Designing a minibinder against the Smr domain of MutS2

A histidine on a loop, just after a glycine, marks this site on the Smr domain of endonuclease MutS2 from Anaeromyxobacter sp. The site also includes an arginine on another loop, a leucine and a valine on strands, and a helical stretch of arginine, histidine and glutamate followed by two glycines.

Target sequence: LDVRGLRVEELLREVERFLDRLYSDGEADCLILHGHGTGALKQALRDHLSASPYVGAFRAGDRHEGGDAVTVVSLR

Starting binder, 80 residues: NNMSVVDKVDSFLALVLELQARGLLTEEEKDEFFDKNEKAGAATSEEEMRKVFEEMFEFFKEVAEKKGLEFVEEFLRRVA

The predicted pose of the binder on its target:
Amino acid sequence: LDVRGLRVEELLREVERFLDRLYSDGEADCLILHGHGTGALKQALRDHLSASPYVGAFRAGDRHEGGDAVTVVSLR
Amino acid sequence: NNMSVVDKVDSFLALVLELQARGLLTEEEKDEFFDKNEKAGAATSEEEMRKVFEEMFEFFKEVAEKKGLEFVEEFLRRVA
Repeated sequence: LDVRGLRVEELLREVERFLDRLYSDGEADCLILHGHGTGALKQALRDHLSASPYVGAFRAGDRHEGGDAVTVVSLR
Repeated sequence: NNMSVVDKVDSFLALVLELQARGLLTEEEKDEFFDKNEKAGAATSEEEMRKVFEEMFEFFKEVAEKKGLEFVEEFLRRVA
């Protein structure tokens, strides 16, 4: 899911819709691209993920996942 | 409208993640791109980021030609 250029409110809405769909489909994880130098979007995303009932864990992307420009989400 | 160089670099990251998900990249191609992405994460100036953009552009130009990926060629025309 690419959330670059979204306002924080739009980002949270899109992420929740995306996670709800993936959870319903039984997906195990996903990648969220917020981009390089987007500390505000990254922080807002991670705060939301901490509170989401769909989310088991999240972390920065590994090297081949996009690094700090990407957050990897594991669903419950 | 004109994208910032950071936006262009991040768009290349989105593209490589898509190609990777489709199984269209070799391990060598993934390593080559992600070396450049690490440079993008470490860049402290627009000039450094622009150099990374140019390296990524050439990477995708080679990949698209080698694999015959028309959608990558079209993407390159948009970000040029």

All structures and all gains or losses in binding were computed, and none was checked by experiment.

The starting binder met the target with two helices. On the first, Val6, Asp10 and Ser11 faced the target's Arg4, Gly35 and His36, while Leu13, Leu17 and Gln20 ran past its Leu33 toward His64. On the second, Asp31, Phe34, Asp35 and Glu38 gathered around the target's Arg63, and Asn37 and Ala40 reached its His36.

1. The first variant had glutamate in place of Ser11, lysine in place of Gln20 and leucine in place of Lys30. Ser11 had hydrogen-bonded to the target's Arg4 and Gln20 to the backbone of its His64, which Lys30 only grazed. The set was predicted to be harmless but no help, so the starting design was kept. Glu11 made a salt bridge with Arg4 and Lys20 preserved the backbone bond. The contacts did not explain why the new charge pair brought no net gain.

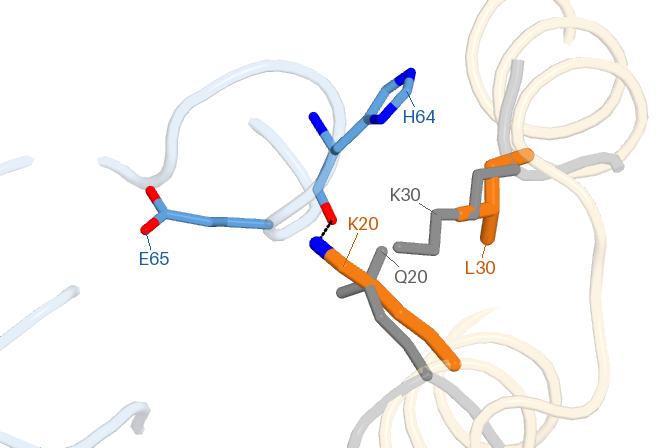
Lysine in place of Gln20 and leucine in place of Lys30 near the target's His64 and Glu65, with old side chains gray, new ones orange and target residues blue. Each close-up shows one of several predicted models, with close polar atoms joined by dashes; a bond that most other predictions lack is treated as absent in the text.

2. Next came asparagine in place of Asp10, leucine in place of Phe12 and glutamate in place of Asp35. Asp10 had rested against the target's Arg4, Gly35 and His36 and bonded to the His36 backbone. Asp35 had formed a salt bridge with the target's Arg63, and Phe12 had no lasting contact. This variant was predicted to bind better and became the best design so far. Asn10 kept the Gly35 and His36 contacts and bonded to Arg4 through its own backbone. The target's Gly66 now met Phe34 instead of Leu13, while binder positions 31 and 35 lost their salt bridges to Arg63. An amide, which both donates and accepts hydrogen bonds, may have suited the His36 loop better, though no single edit could be credited.

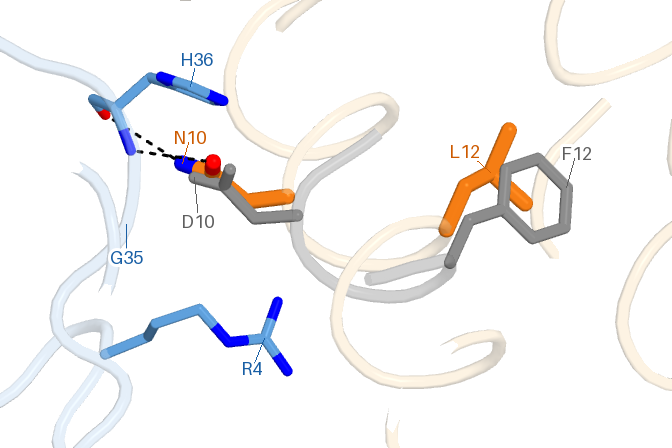
Asparagine in place of Asp10 and leucine in place of Phe12, with the target's Arg4, Gly35 and His36.

3. This variant put aspartate in place of Val6, leucine in place of Lys30 and glutamine in place of Phe34. On the target, Val6 had brushed His36, Lys30 had leaned on His64, and Phe34 had covered Arg63, His64 and Gly66. It was a far poorer predicted binder and was dropped. No reliable bound arrangement emerged. Loss of the aromatic ring was a plausible cause, although the new charge at position 6 may also have mattered.

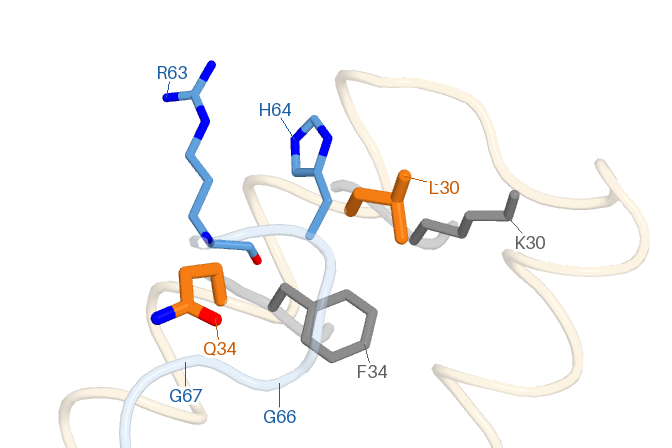
Glutamine in place of Phe34 and leucine in place of Lys30, with the target's Arg63, His64, Gly66 and Gly67.

4. Glutamate in place of Asp7 was combined with alanine in place of Val16 and leucine in place of Lys30. Asp7 had just reached the target's Arg4, Val16 had no regular partner on the target, and Lys30 had lain against its His64. The variant outperformed the best design so far in silico, and all three edits were carried forward. Glu7 and Leu30 made only glancing contact with Arg4 and His64, respectively, leaving the gain unexplained by contacts. Glutamate and alanine favor helices more than aspartate and valine do, so a steadier first helix was one possibility.

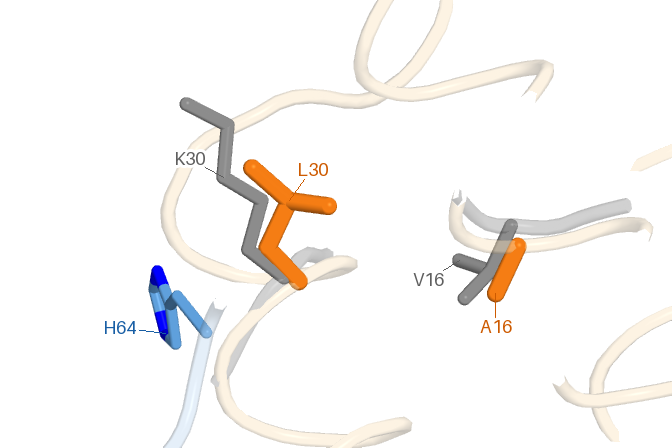
Leucine in place of Lys30 and alanine in place of Val16, with the target's His64.

5. The edits here were threonine in place of Asn10, leucine in place of Phe34 and serine in place of Ala40. Asn10 and Ala40 had both touched the target's His36, and Phe34 had spanned its Arg63, His64 and Gly66. The combination was predicted to be very harmful and was discarded. The binder could not be placed with confidence, perhaps because contacts at both histidines were disturbed at once.

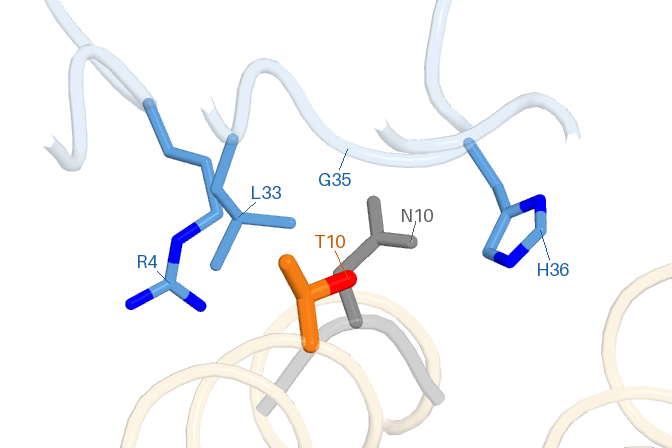
Threonine in place of Asn10, with the target's Arg4, Leu33, Gly35 and His36.

6. Phenylalanine went in place of Leu13, glutamate in place of Gln20 and asparagine in place of Gly41. Leu13 had sat against the target's Leu33, Gln20 had bonded to its His64 backbone, and Gly41 had skimmed its His36. Predicted to bind much worse, the variant was not kept. It gave no convincing complex to inspect. The ring may have been too bulky beside Leu33, and a charged glutamate cannot donate a hydrogen bond as glutamine can.

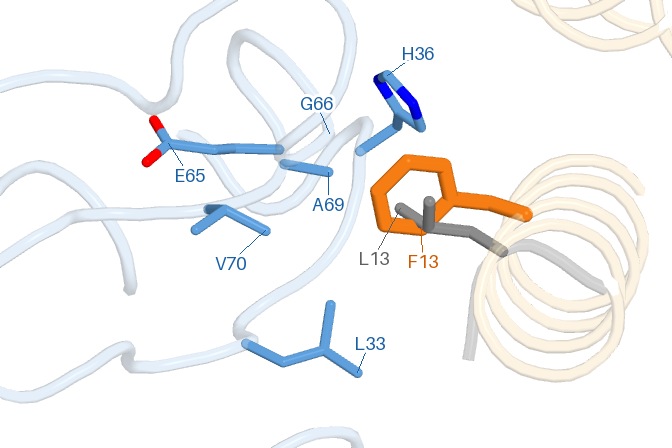
Phenylalanine in place of Leu13, with the target's Leu33, His36, Glu65, Gly66, Ala69 and Val70.

7. This variant carried arginine in place of Asn10, threonine in place of Phe34 and tyrosine in place of Glu38. Asn10 had fitted against the target's Gly35 and His36, while Phe34 and Glu38 had both met its Arg63, the latter through a salt bridge. It underperformed badly in silico and was set aside. Its position on the target was uncertain. A long cation near the target's Arg4, a missing ring and a lost charge pair were each possible causes.

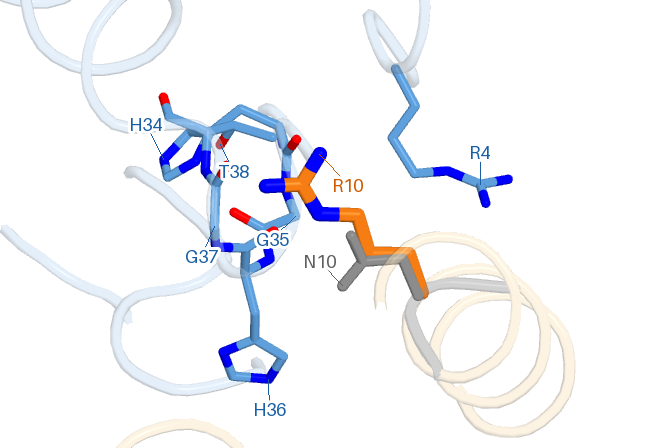
Arginine in place of Asn10, overlaid on the earlier design's pose, with the target's Arg4 and His34 through Thr38.

8. The second helix received tyrosine in place of Glu27, glutamine in place of Leu30 and glutamate in place of Phe34. Glu27 and Leu30 had lightly touched the target's His64, and Phe34 had lain across its Arg63, His64 and Gly66. The result was a poorer predicted binder, and the edits were dropped. Glu34 still lay against Arg63 and His64, adding a salt bridge to the first and a hydrogen bond to the second, but it lost Gly66. Tyr27 and Gln30 made no lasting contact. The new polar bonds apparently did not repay the loss of nonpolar surface.

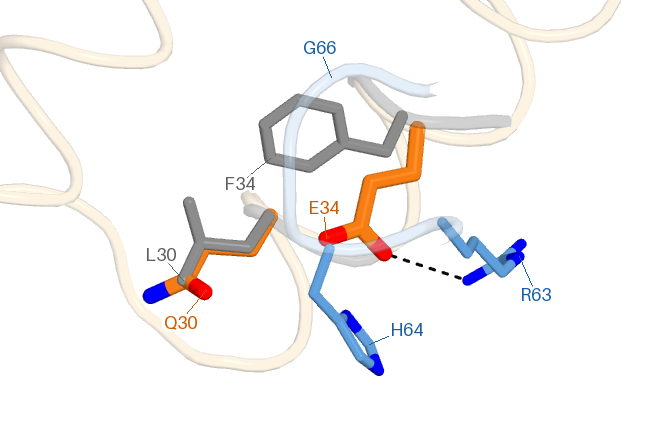
Glutamate in place of Phe34 and glutamine in place of Leu30, with the target's Arg63, His64 and Gly66.

9. Threonine in place of Val6 came with tyrosine in place of Ala14 and histidine in place of Asn37. On the target, Val6 had grazed His36, Ala14 had grazed Arg4 and Leu33, and Asn37 had hydrogen-bonded to both His36 and the Gly66 backbone. The variant was predicted to bind far worse and was rejected. No dependable model of the complex resulted. Histidine may have been unable to bridge the two loops as asparagine had, or tyrosine may have crowded the interface.

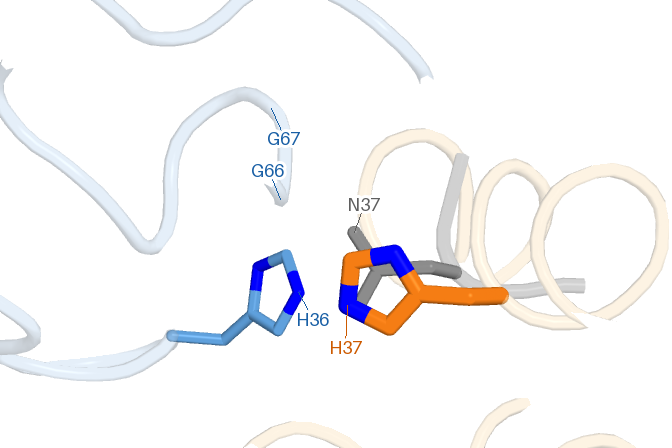
Histidine in place of Asn37, with the target's His36, Gly66 and Gly67.

10. This variant had serine in place of Asn1, glutamate in place of Ser11 and lysine in place of Gln20. Asn1 had no persistent contact, while Ser11 had bonded to the target's Arg4 and Gln20 to its His64 backbone. The set was predicted to be helpful and gave a new best design so far. Glu11 formed a salt bridge with Arg4, and Lys20 kept the backbone bond while also lying against His64. The binder's Leu17 and Leu30 settled onto Glu65 and His64, respectively. Charge pairing and closer packing probably contributed. The same edits at 11 and 20 had brought no net gain in variant 1, so their value may have depended on the surrounding sequence.

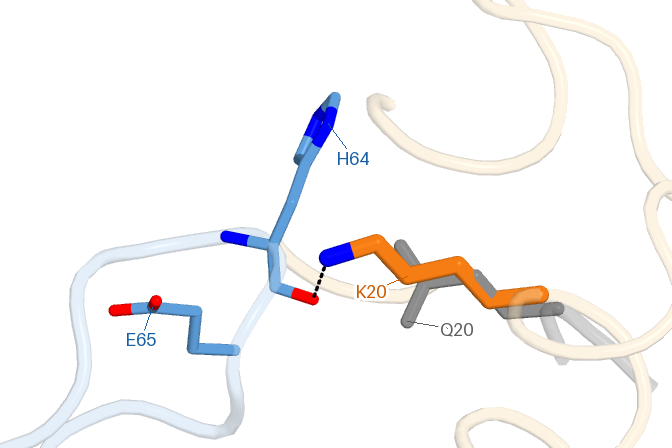
Lysine in place of Gln20, with the target's His64 and Glu65.

11. Next were serine in place of Val6, tyrosine in place of Glu11 and glutamate in place of Phe34. Val6 had rested on the target's His36, Glu11 had paired with its Arg4, and Phe34 had covered its Arg63, His64 and Gly66. This much poorer predicted binder was not retained. It found no well-defined seat on the target. Since Glu34 had still allowed one in variant 8, the edits at 6 and 11 may have added to the damage.

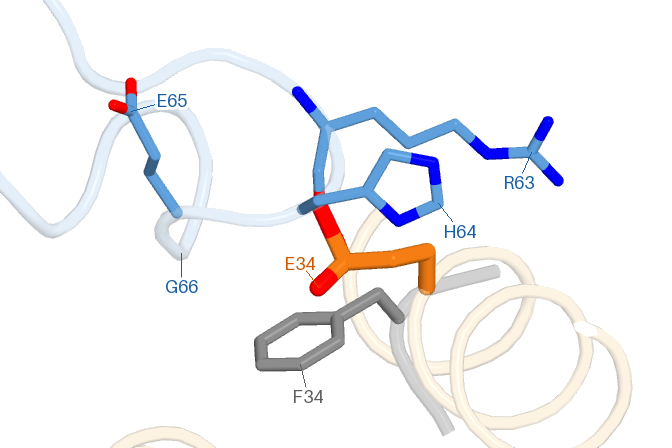
Glutamate in place of Phe34, with the target's Arg63, His64, Glu65 and Gly66.

12. Tyrosine in place of Glu11 was tried with tryptophan in place of Glu35 and lysine in place of Asn37. Glu11 had paired with the target's Arg4, Glu35 had scarcely reached its Arg63, and Asn37 had linked its His36 and Gly66. The edits were predicted to be severely harmful and were abandoned. The modelled complex was too uncertain to read. Lysine probably could not reproduce the short amide's bonds, and tyrosine offered Arg4 no opposite charge.

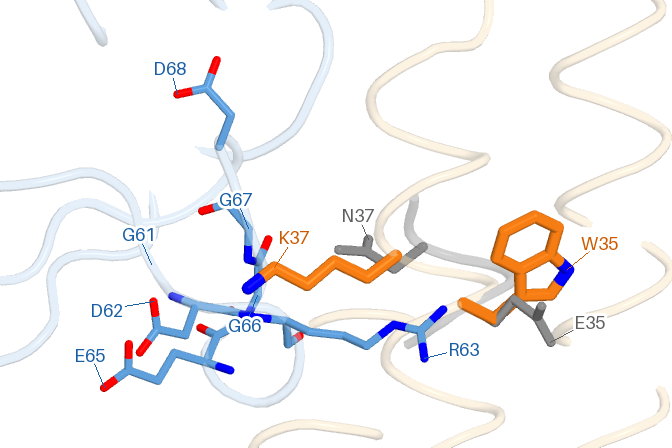
Lysine in place of Asn37 and tryptophan in place of Glu35, overlaid on the earlier design's pose, with target residues including Arg63, Glu65 and Gly66.

13. The third and fourth helices took glutamine in place of Arg50, alanine in place of Lys51 and alanine in place of Arg77. None of the old residues had consistently touched the target. The variant was predicted to bind about as well, and the best design so far stood. The replacements also stayed out of contact, which probably explained why removing three positive charges mattered so little.

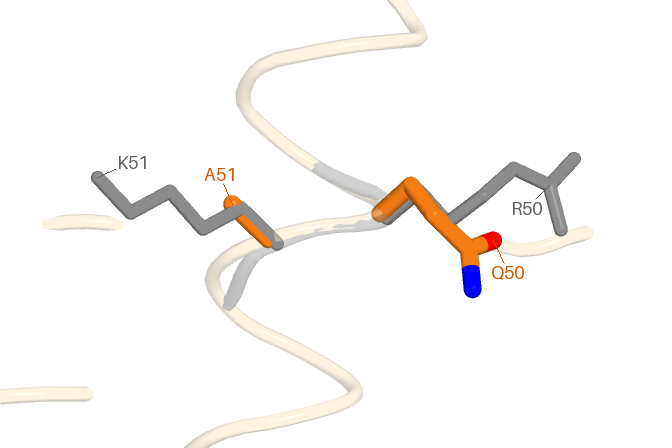
Glutamine in place of Arg50 and alanine in place of Lys51, with no target residue near enough to draw.

14. This variant introduced proline in place of Val5, threonine in place of Ser45 and lysine in place of Arg78, in the first helix, a loop and the fourth helix. None of these positions had a stable target contact. The edits were predicted to be harmless, without benefit, and were not adopted. No new contacts formed at these positions. Proline was presumably tolerated because it sat at the start of the helix, where it disrupts little.

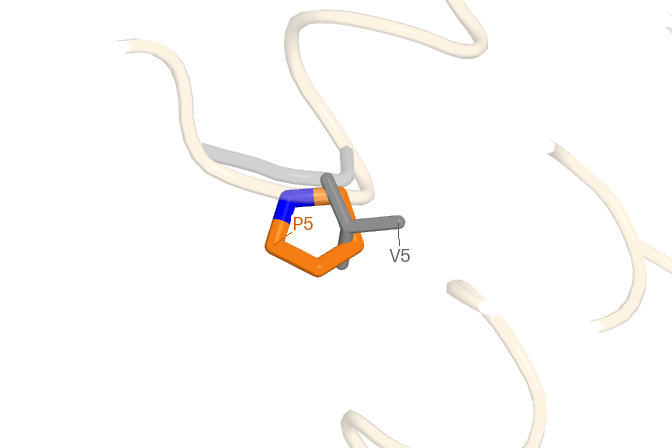
Proline in place of Val5, with no target residue close enough to show.

15. Glutamine went in place of Glu11, glutamate in place of Lys20 and serine in place of Leu30. Glu11 had held the salt bridge to the target's Arg4, and Lys20 and Leu30 had both pressed on its His64, with Lys20 also bonding to the backbone. In silico the variant underperformed by a wide margin and was discarded. All three new residues only brushed those partners. The combined loss of bonds and packing was the likely reason, and Glu20 may also have been repelled by the target's Glu65.

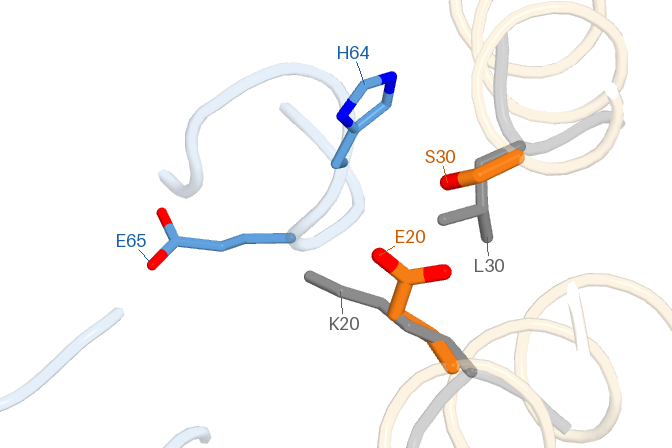
Glutamate in place of Lys20 and serine in place of Leu30, with the target's His64 and Glu65.

16. Valine in place of Ser4, in a loop, accompanied alanine in place of Lys51 and alanine in place of Glu58, on the third helix. The old residues had no sustained contact with the target. This was neither a better nor a poorer predicted binder, so nothing was carried forward. The new side chains likewise stayed clear, suggesting that these positions had little bearing on the interface.

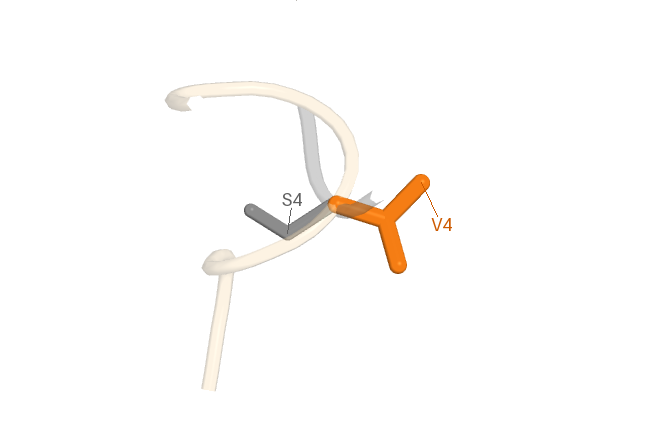
Valine in place of Ser4, with no target residue within drawing range.

17. This variant had alanine in place of Asn10, glutamate in place of Lys51 and alanine in place of Arg78. Only Asn10 had engaged the target, at Arg4, Gly35 and His36. The variant was predicted to bind far worse and was dropped. Ala10 kept the backbone bond to Arg4 and rested against it, but lost Gly35 and His36, and the binder's Leu17 came off the target's Leu33. Other edits at 51 and 78 had been tolerated, so the missing amide was the likeliest cause, though it was not tested alone.

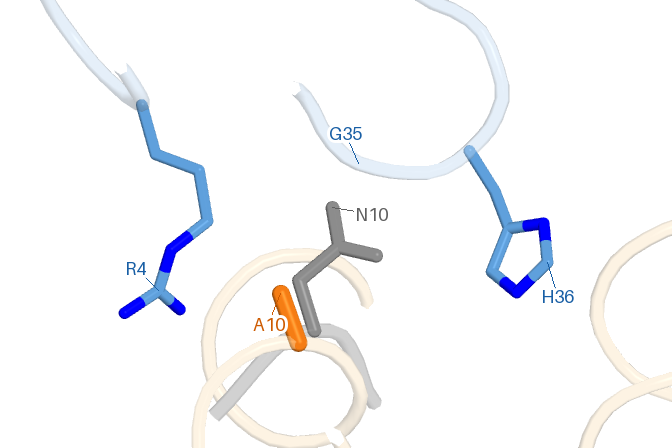
Alanine in place of Asn10, with the target's Arg4, Gly35 and His36.

The best design overall was variant 10, a far better predicted binder than the start, with a confidently modelled interface. It had accumulated Ser1, Glu7, Asn10, Glu11, Leu12, Ala16, Lys20, Leu30 and Glu35.

Final sequence: SNMSVVEKVNELLALALELKARGLLTEEELDEFFEKNEKAGAATSEEEMRKVFEEMFEFFKEVAEKKGLEFVEEFLRRVA

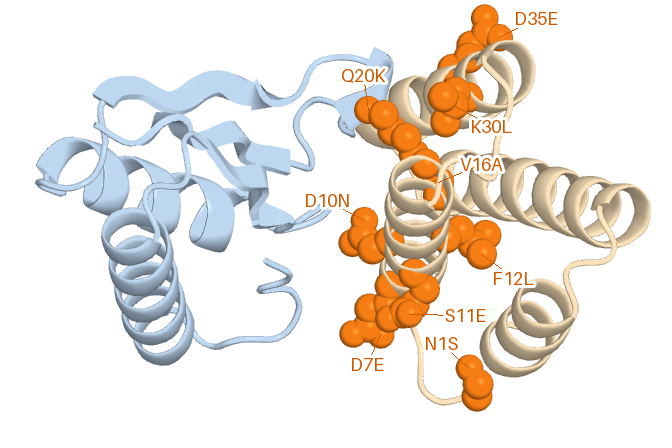
The whole final complex, with the target pale blue, the binder pale orange and side chains that differ from the start as orange spheres.

Around the target's His36, the predictions favored compact side chains: an amide at binder position 10 to bond to the loop backbone, another at 37 to bridge His36 and Gly66, and the small nonpolar Val6 and Ala40 alongside. They favored leucines at 13 and 17 over the target's Leu33, and acids at 11 and 38 opposite its Arg4 and Arg63. Near the target's His64, the preferred arrangement had phenylalanine at 34, a hydrogen-bond donor such as lysine at 20, leucine at 30 and a hydrogen bond from Asp31.

The predictions disfavored variants that replaced Asn10, Phe34 or Asn37, put an acid at 20, or brought aromatic bulk to 11, 13 or 14. Because the edits always came in groups, each of these preferences remained an inference. Salt bridges alone were a poor guide to predicted binding, and variants edited only away from the interface made little difference.